# A nanobody against a DUF1330 domain-containing protein

The starting design is a nanobody that sits across a helical stretch and neighbouring strands of a DUF1330 domain-containing protein from Pseudomonadota.

Target: MSPPRCYMIIIARLGDRQRFLDGYARAVPPLVEKFGGRYVIRGSGGRFLEGGWCDNPSALVSEWPSKAAALAFWNSPEYAEAKKLREGAGDFQVLLIEAA

Starting design: EVQLVESGGGLVQAGGSLRLFCAASGFTFSDYSIAWLRQAPGKRREWVADIGSLGSTLYADSVKDRFTISRDNAKNTVSLQMNSLKPEDTAIYFCARTHDDWWFYNLGRVSAYAYWGQGTQVTVSS

In silico complex, binder last:
């Protein structure tokens, strides 16, 4: 029996785009790949149709073979180091959710 | 129009050094990661190194500690200093820029790059 797919959904308001792109955005994709994830949406210049908290949000969605795989990435020492590169670069909401 | 022009290739003996240059134009150079990739005869292109807009660097394991990538935003150039060259480093070396909407691509993969120069030949003899 295979575990359900899991999705990590990030909605962000970026402040210092250049620093975010040169730091966090470069460091994280190899880690996502290493831990078995893949990006399925890479969105910038979004628009909330209702209930939004910023103009032009960015969104990332990664797909994971299981919740355990996604959490292994999230809790990894490698990600903890990479996450520091995000500090001060914007405001982030991160949701992990299993598909049916 | 995005243009990338490589130079500095040539013939060098094993153990030697060579410095490659890439001149960029047609885009806001300081906004993009630039990479060096290479293609040996009969093989697929492989990523060698890249440098982010603020100077962060990544290297393929095969060249780590031997190659150094650097950029000069005032001159719109990227260079690759290649030391301790081996015959296995023989290839056409390409300068490449990422896609326009490049964020969250794995920059260690060929698929991250959309714009390429014509390449410069590096030949390392034993």
């Amino acid at each position: 029996m295979s575990p359900p797919r899991c999705y990590m959904i990030i909605i962000a308001r970026l402040g210092d785009r250049q620093r975010f792109l040169d730091g966090y955005a470069r460091a994280v994709p190899p880690l996502v790949e290493k831990f078995g994830g893949r990006y399925v949406i890479r969105g910038s210049g979004g628009r909330f149709l209702e209930g939004g908290w910023c103009d032009n949000p960015s969104a990332l969605v990664s797909e994971w073979p299981s919740k355990a795989a996604a959490l292994a990435f999230w809790n990894s020492p490698e990600y903890a180091e990479a996450k520091k590169l995000r500090e001060g670069a914007g405001d982030f909401q991160v949701l992990l959710i299993e598909a049916a | 129009e995005v243009q990338l022009v490589e130079s500095g290739g040539g013939l060098v003996q094993a153990g030697g050094s060579l410095r490659l240059f890439c001149a960029a134009s047609g885009f806001t150079f300081s906004d993009y990661s630039i990479a060096w990739l290479r293609q040996a005869p009969g093989k697929r292109r492989e990523w060698v190194a890249d440098i982010g807009s603020l100077g962060s660097t990544l290297y393929a394991d095969s060249v780590k500690d031997r190659f150094t990538i650097s950029r000069d935003n005032a001159k719109n150039t990227v260079s690759l200093q290649m030391n301790s060259l081996k015959p296995e480093d023989t290839a056409i070396y390409f300068c490449a820029r990422t896609h326009d909407d490049w964020w969250f691509y794995n920059l260690g993969r060929v698929s991250a790059y959309a714009y390429w120069g014509q390449g410069t030949q590096v030949t390392v003899s034993s």

The binder's CDR1 and CDR2 loops meet a polar patch formed by target Gln18, Asp22 and Arg26. CDR3 lays aromatic side chains around target Phe20, Leu21 and Leu60, and reaches on to target Glu33. Numbering is sequential along each chain and follows no antibody scheme. All structures and outcomes here are computed rather than measured, so real binding may differ.

Every substitution is in the binder, and each variant is made from and compared with the incumbent, the best design so far.

## The edges of CDR3 and the polar patch

Q: Binder Gly55 grazes target Asp22, while binder Asn106 rests against target Pro30 and hydrogen-bonds to Glu33. Do Gly55Glu and Asn106Leu make the binder stickier?

A: No, it is predicted to be far less sticky, with no reliable placement on the target. Glutamate may be repelled by target Asp22, and leucine cannot make asparagine's side-chain hydrogen bond. Either could be responsible.

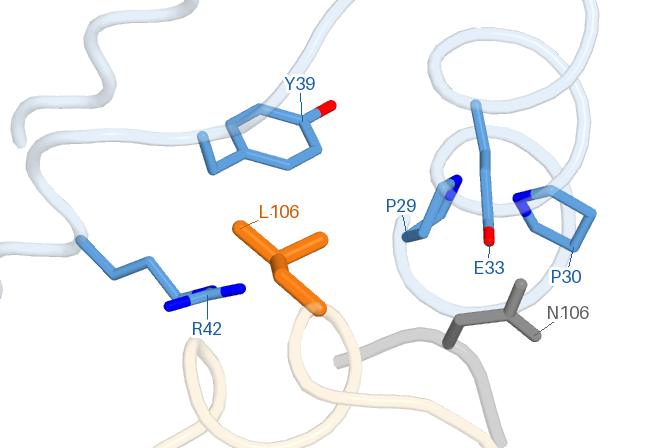
Asn106Leu near target Pro30 and Glu33, overlaid on the earlier pose, with the old side chain gray, the new one orange and target residues blue. These views use one predicted model apiece and draw its polar contacts as dashes; a bond that most other predictions lack is treated as absent in the text.

Q: Binder Ser30 makes a backbone hydrogen bond to target Gln18, and binder Tyr105 lies against target Arg42. What happens to affinity with Ser30Lys and Tyr105Leu?

A: Predicted affinity falls, and the pose becomes uncertain. An aromatic face may suit arginine better than leucine does, though the new lysine could also be at fault.

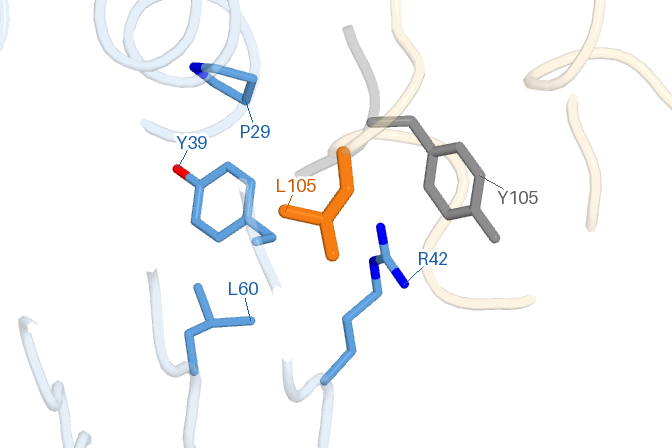
Tyr105Leu near target Tyr39 and Arg42.

Q: Binder Ser53 hydrogen-bonds to target Gln18 and, through its backbone, Asp22. Binder Leu58 brushes target Arg26. How do Ser53Asn and Leu58Glu affect recognition?

A: Modelled recognition improves, and this variant becomes the incumbent. Asn53 keeps serine's bonds, adds bonds to the backbone of target Gln18 and Asp22, and nestles against Asp22, while Glu58 stays peripheral. Binder Gly55 gains a backbone bond to target Asp22, though binder Ser56 loses a bond to target Arg26. The amide's longer reach plausibly helps, but this pair cannot establish that.

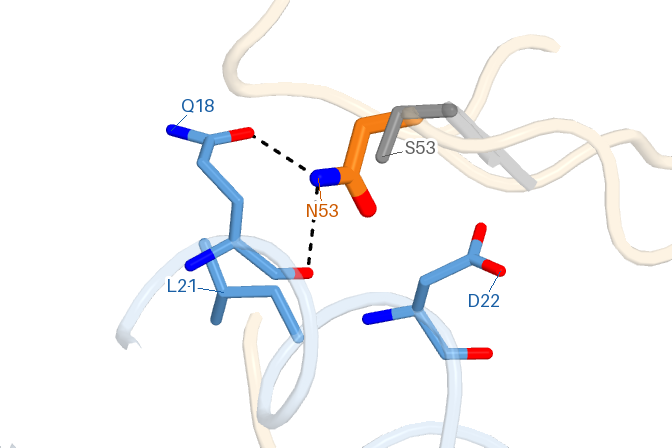
Ser53Asn near target Gln18, Leu21 and Asp22.

Q: Binder Arg109 forms a salt bridge with target Glu33. Does binding get worse or better with Arg109Ala?

A: Worse, by prediction. Alanine finds no lasting contact, and the bond from binder Gly55 to target Asp22 also goes. Losing the charge pair is the likely cost.

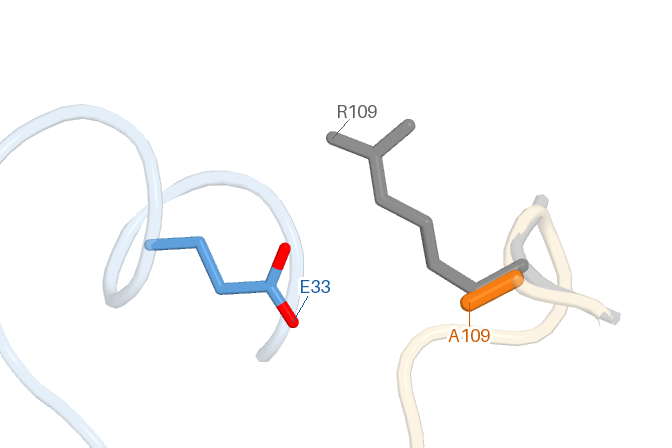
Arg109Ala near target Glu33.

## Around target Asp22 and Arg26

Q: Binder Gly52 lightly touches target Asp22 and Arg26, and binder Thr57 just reaches that arginine. If built, would a variant with Gly52Glu and Thr57Ser beat the incumbent?

A: Probably not; it is predicted to fall far short, and no dependable pose emerges. Glutamate may crowd a space that suits glycine while bringing negative charge near target Asp22, although the milder Thr57Ser cannot be cleared of blame.

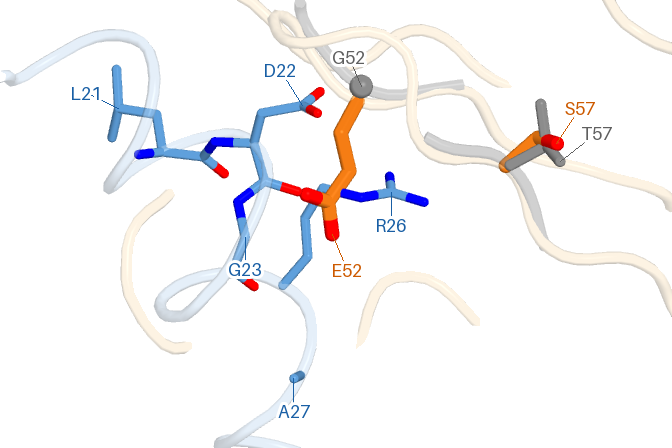
Gly52Glu and Thr57Ser near target Asp22 and Arg26, overlaid on the earlier pose.

Q: Binder Ser33 hydrogen-bonds to target Arg26, binder Ile51 skims it, and binder Ser56 bonds to both target Asp22 and Arg26. Do Ser33Glu, Ile51Trp and Ser56Asn make the binder stickier?

A: No, it is expected to be much less sticky, and its position is unresolved. Each replacement is larger, so together they may distort the closely fitted polar network.

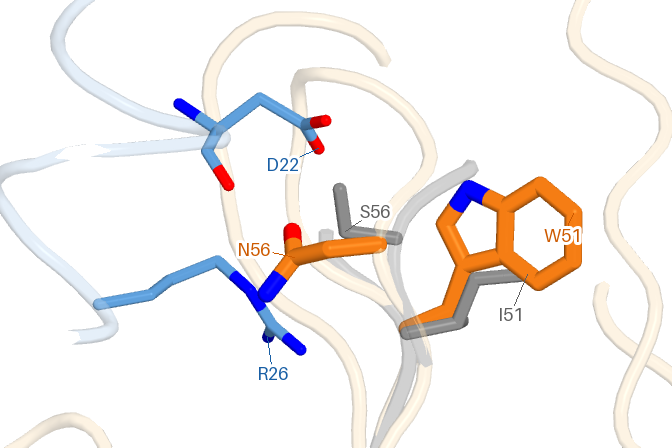
Ser56Asn and Ile51Trp near target Asp22 and Arg26, overlaid on the earlier pose.

Q: Binder Asn53 bonds to target Gln18 and Asp22, including their backbones. What happens to affinity with Asn53Ser alone?

A: Computed affinity falls sharply. Serine retains only its backbone bond to target Asp22, and binder Gly55 and Ser56 lose theirs, although binder Ser30 regains one to target Gln18. Because binder Glu58 remains, this points to asparagine as the source of the earlier gain, perhaps by steadying the whole loop.

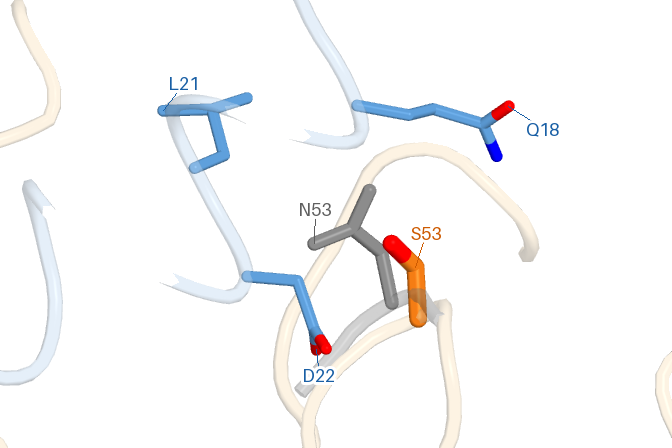
Asn53Ser near target Gln18, Leu21 and Asp22.

## The loops around target Leu21

Q: Binder Ser30 and Asp101 lie at the fringes of target Gln18 and Arg42, respectively. Binder Phe104 nests among target Phe20, Tyr24, Ala25, Val28, Pro29, Tyr39, Arg42 and Leu60, with a backbone bond to Arg42. How do Ser30Phe, Asp101Pro and Phe104Pro affect recognition?

A: Predicted recognition suffers badly, leaving no trustworthy pose. Proline has neither an aromatic ring nor a backbone NH, and its rigidity may reshape CDR3. The individual effects cannot be separated.

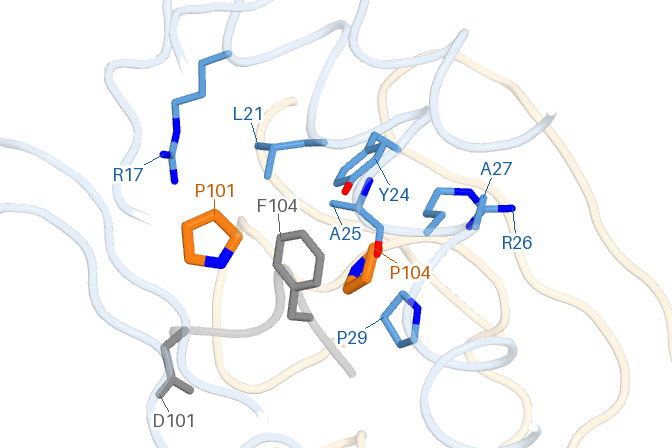
Phe104Pro and Asp101Pro near target Arg17, Leu21 and Tyr24, overlaid on the earlier pose.

Q: Binder Trp102 leans on target Leu21. Is binding worse or better with Trp102Tyr?

A: Better, the prediction suggests, and Tyr102 is carried forward. It still covers target Leu21, while binder Trp103 gains contact with target Leu14 and Arg42. The smaller ring may let its neighbour settle. However, binder Asp31, Ser33 and Asn53 lose hydrogen bonds, so the contacts only partly explain the gain.

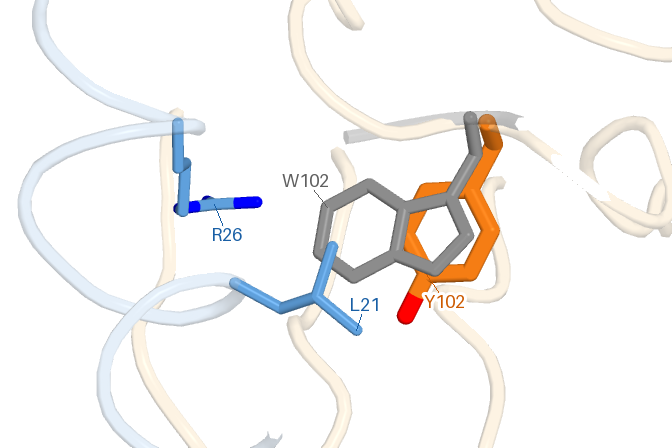
Trp102Tyr near target Leu21 and Arg26.

Q: Binder Asn53 still bonds to target Gln18 and fits against Asp22. Would an Asn53Tyr variant beat the incumbent?

A: Probably not; computed binding is far weaker, with no convincing placement. The ring is probably too bulky here and unable to reproduce the amide's hydrogen bonds.

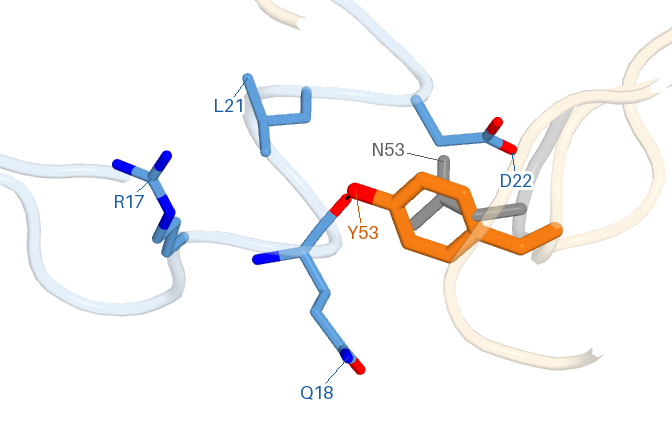
Asn53Tyr near target Arg17, Gln18 and Asp22.

Q: Binder Asp31 grazes target Gln18, and binder Ser33 grazes target Arg26. Binder Trp103 spreads over target Leu14, Phe20, Arg42, Gly43, Ser44, Ser58 and Leu60. Do Asp31Glu, Ser33Pro and Trp103Leu make the binder stickier?

A: Yes, it is predicted to be stickier, and all three join the incumbent. Glu31 rests against target Gln18, Pro33 has no stable contact, and Leu103 sits on target Phe20 and Leu21. Binder Gly55 and Ser56 regain bonds to target Asp22 and Arg26, respectively, though Ser56 gives up other contacts. Glutamate's reach, proline's stiffness or leucine's fit could each contribute; a broad footprint at position 103 appears unnecessary.

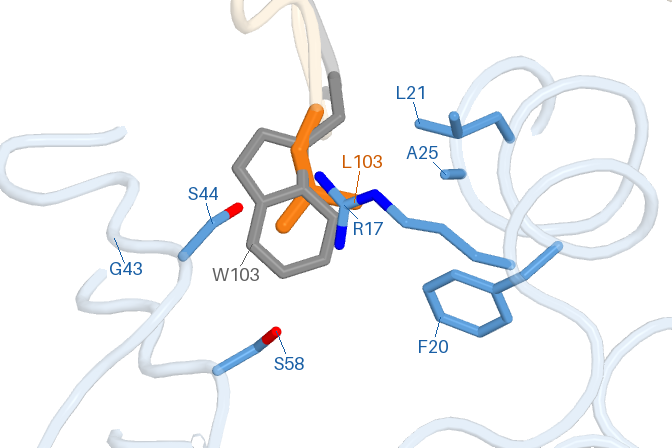
Trp103Leu near target Phe20, Leu21 and Ser44.

## The CDR2 turn beside target Gln18

Q: Binder Asn53 bonds to target Gln18 and Asp22, while binder Leu54 lies across target Gln18, Arg19 and Asp22. What happens to affinity with Asn53Ser and Leu54Ile?

A: Modelled affinity falls. Serine loses the bond to the target Gln18 backbone and the packing against Asp22. Isoleucine keeps target Arg19 and Asp22 but leaves Gln18. Both may loosen the hold on this helix.

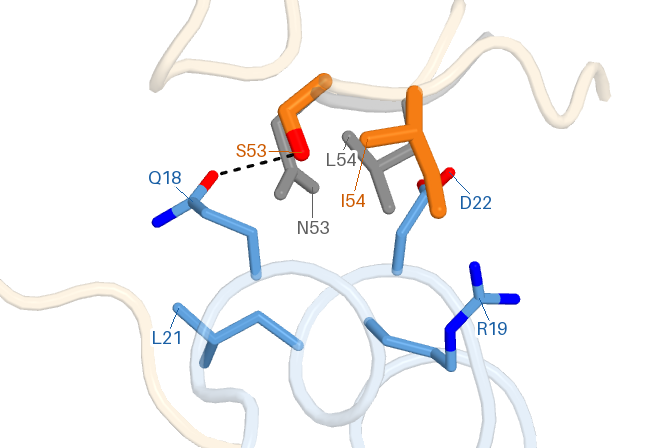
Leu54Ile and Asn53Ser near target Gln18, Arg19 and Asp22.

Q: Binder Asn53 reaches both the side chain and backbone of target Gln18. How does Asn53Ser alone affect recognition in the present incumbent?

A: Recognition is expected to suffer. Serine still bonds to target Gln18 and Asp22 but misses the Gln18 backbone, and binder Glu31 no longer rests on that residue. Serine seems too short, whether or not binder Leu54 changes.

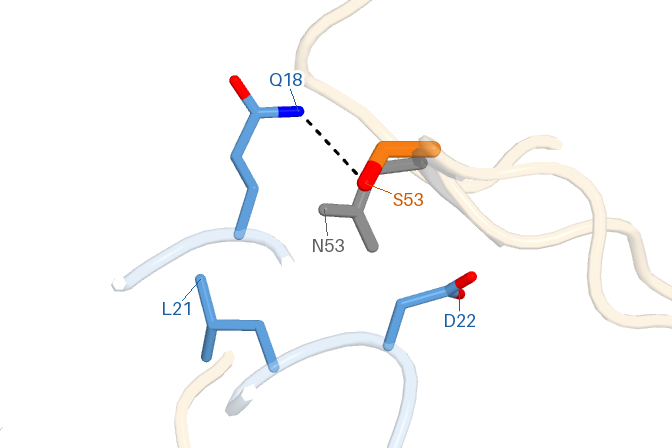
Asn53Ser beside target Gln18, Leu21 and Asp22.

Q: Binder Asn53 engages target Gln18 and Asp22, and binder Tyr102 covers target Leu21. Does binding get worse or better with Asn53Ser and Tyr102Trp?

A: Much worse, by prediction. Tryptophan touches target Arg26 as well as Leu21, but serine again misses the target Gln18 backbone. Binder Gly55 loses its bond to target Asp22, and binder Asp101 its salt bridge to target Arg17. The drop exceeds that of Asn53Ser alone, suggesting that the larger ring unsettles its neighbours.

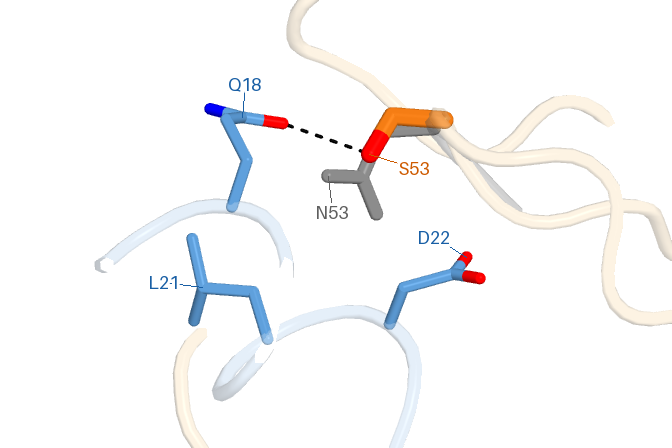
Asn53Ser with target Gln18, Leu21 and Asp22.

## The hydrophobic pocket and its charged neighbours

Q: Binder Phe104 sits among target Phe20, Tyr24, Ala25, Val28, Pro29, Tyr39 and Leu60. If built, would Phe104Leu beat the incumbent?

A: Probably not; predicted binding falls far short. Leucine keeps the backbone bond to target Arg42 but no longer reaches Phe20, Tyr24 or Val28. The salt bridge from binder Asp101 to target Arg17 also disappears. Hydrophobicity alone seems insufficient without the ring's size and shape.

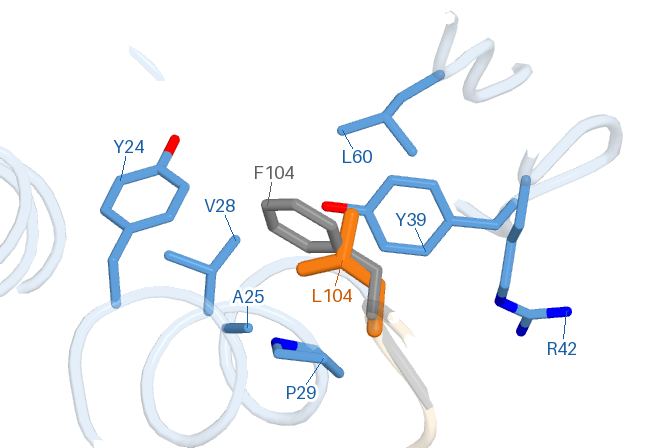
Phe104Leu near target Tyr24, Val28, Tyr39 and Leu60.

Q: Binder Asp101 pairs with target Arg17 and hydrogen-bonds to Ser44, while binder Leu103 contacts target Phe20 and Leu21. Do Asp101Ser and Leu103Glu make the binder stickier?

A: No, it is modelled as far less sticky and cannot be placed with confidence. One substitution removes a charge pair and the other puts a charge against a nonpolar surface; either could be costly.

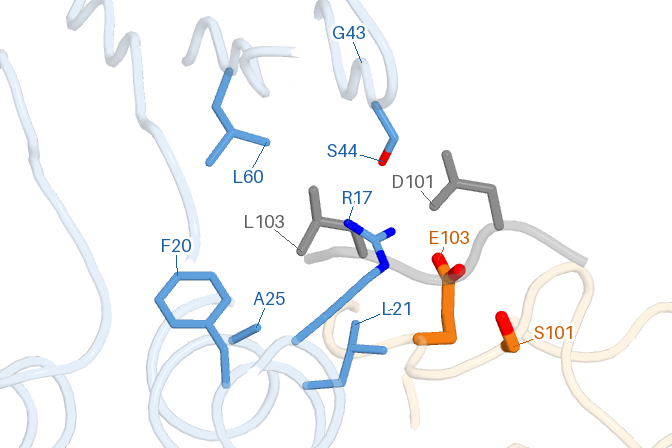
Leu103Glu and Asp101Ser near target Arg17, Phe20 and Leu21, overlaid on the earlier pose.

Q: Binder Asp50 forms a salt bridge with target Arg26, binder Asn53 bonds to target Gln18 and Asp22, and binder Ser56 to target Asp22 and Arg26. What happens to affinity with Asp50Glu, Asn53Lys and Ser56Lys?

A: Predicted affinity falls steeply, and no clear pose remains. Although lysine might attract target Asp22, long side chains probably disrupt a network built on short ones, and target Arg26 may repel the added positive charge.

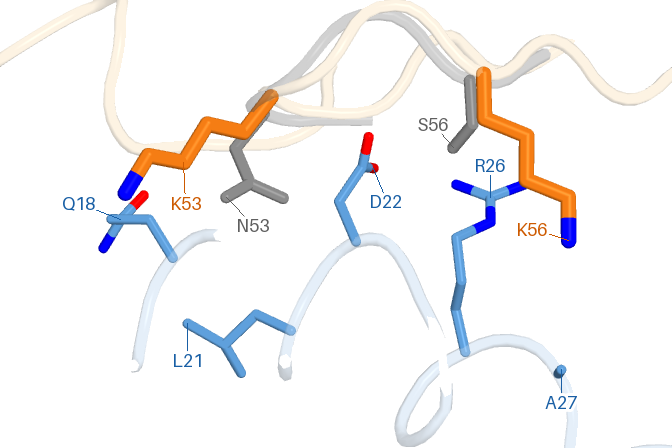
Asn53Lys and Ser56Lys near target Gln18, Asp22 and Arg26, overlaid on the earlier pose.

## The whole interface

The best design overall carries Asp31Glu, Ser33Pro, Ser53Asn, Leu58Glu, Trp102Tyr and Trp103Leu. It is predicted to bind far better than the start, with a confidently modelled interface.

Final design: EVQLVESGGGLVQAGGSLRLFCAASGFTFSEYPIAWLRQAPGKRREWVADIGNLGSTEYADSVKDRFTISRDNAKNTVSLQMNSLKPEDTAIYFCARTHDDYLFYNLGRVSAYAYWGQGTQVTVSS

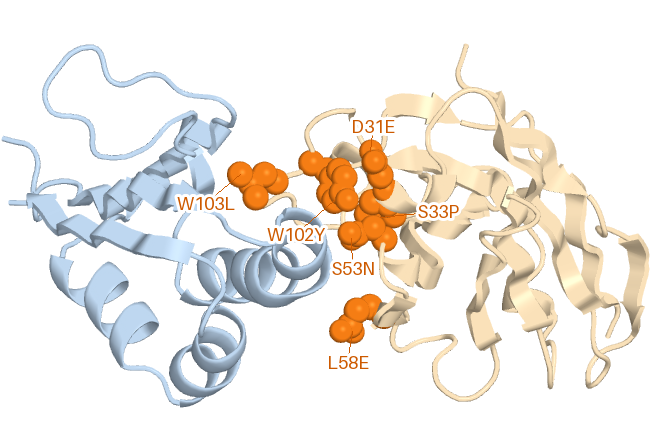
The final complex, with the target pale blue, the binder pale orange and side chains that differ from the start as orange spheres.

The predictions favor a binder that joins a compact polar CDR2 to a well-fitted hydrophobic CDR3. Single substitutions give the clearest support to the binder's Asn53 amide beside target Gln18 and Asp22, its Phe104 ring in the pocket, tyrosine over tryptophan at position 102 against target Leu21, and its positive Arg109 opposite target Glu33.

Contacts and combined substitutions suggest, less firmly, keeping acidic binder Asp50 and Asp101 opposite target Arg26 and Arg17, small residues at binder positions 52, 55 and 56, leucines at 54 and 103, an aromatic ring at 105 and a hydrogen-bond donor at 106. The predictions disfavor serine or tyrosine at binder position 53 and leucine at 104, along with variants that crowd the CDR2 turn with long charged side chains, put prolines into CDR3, or set an acid against target Phe20 and Leu21.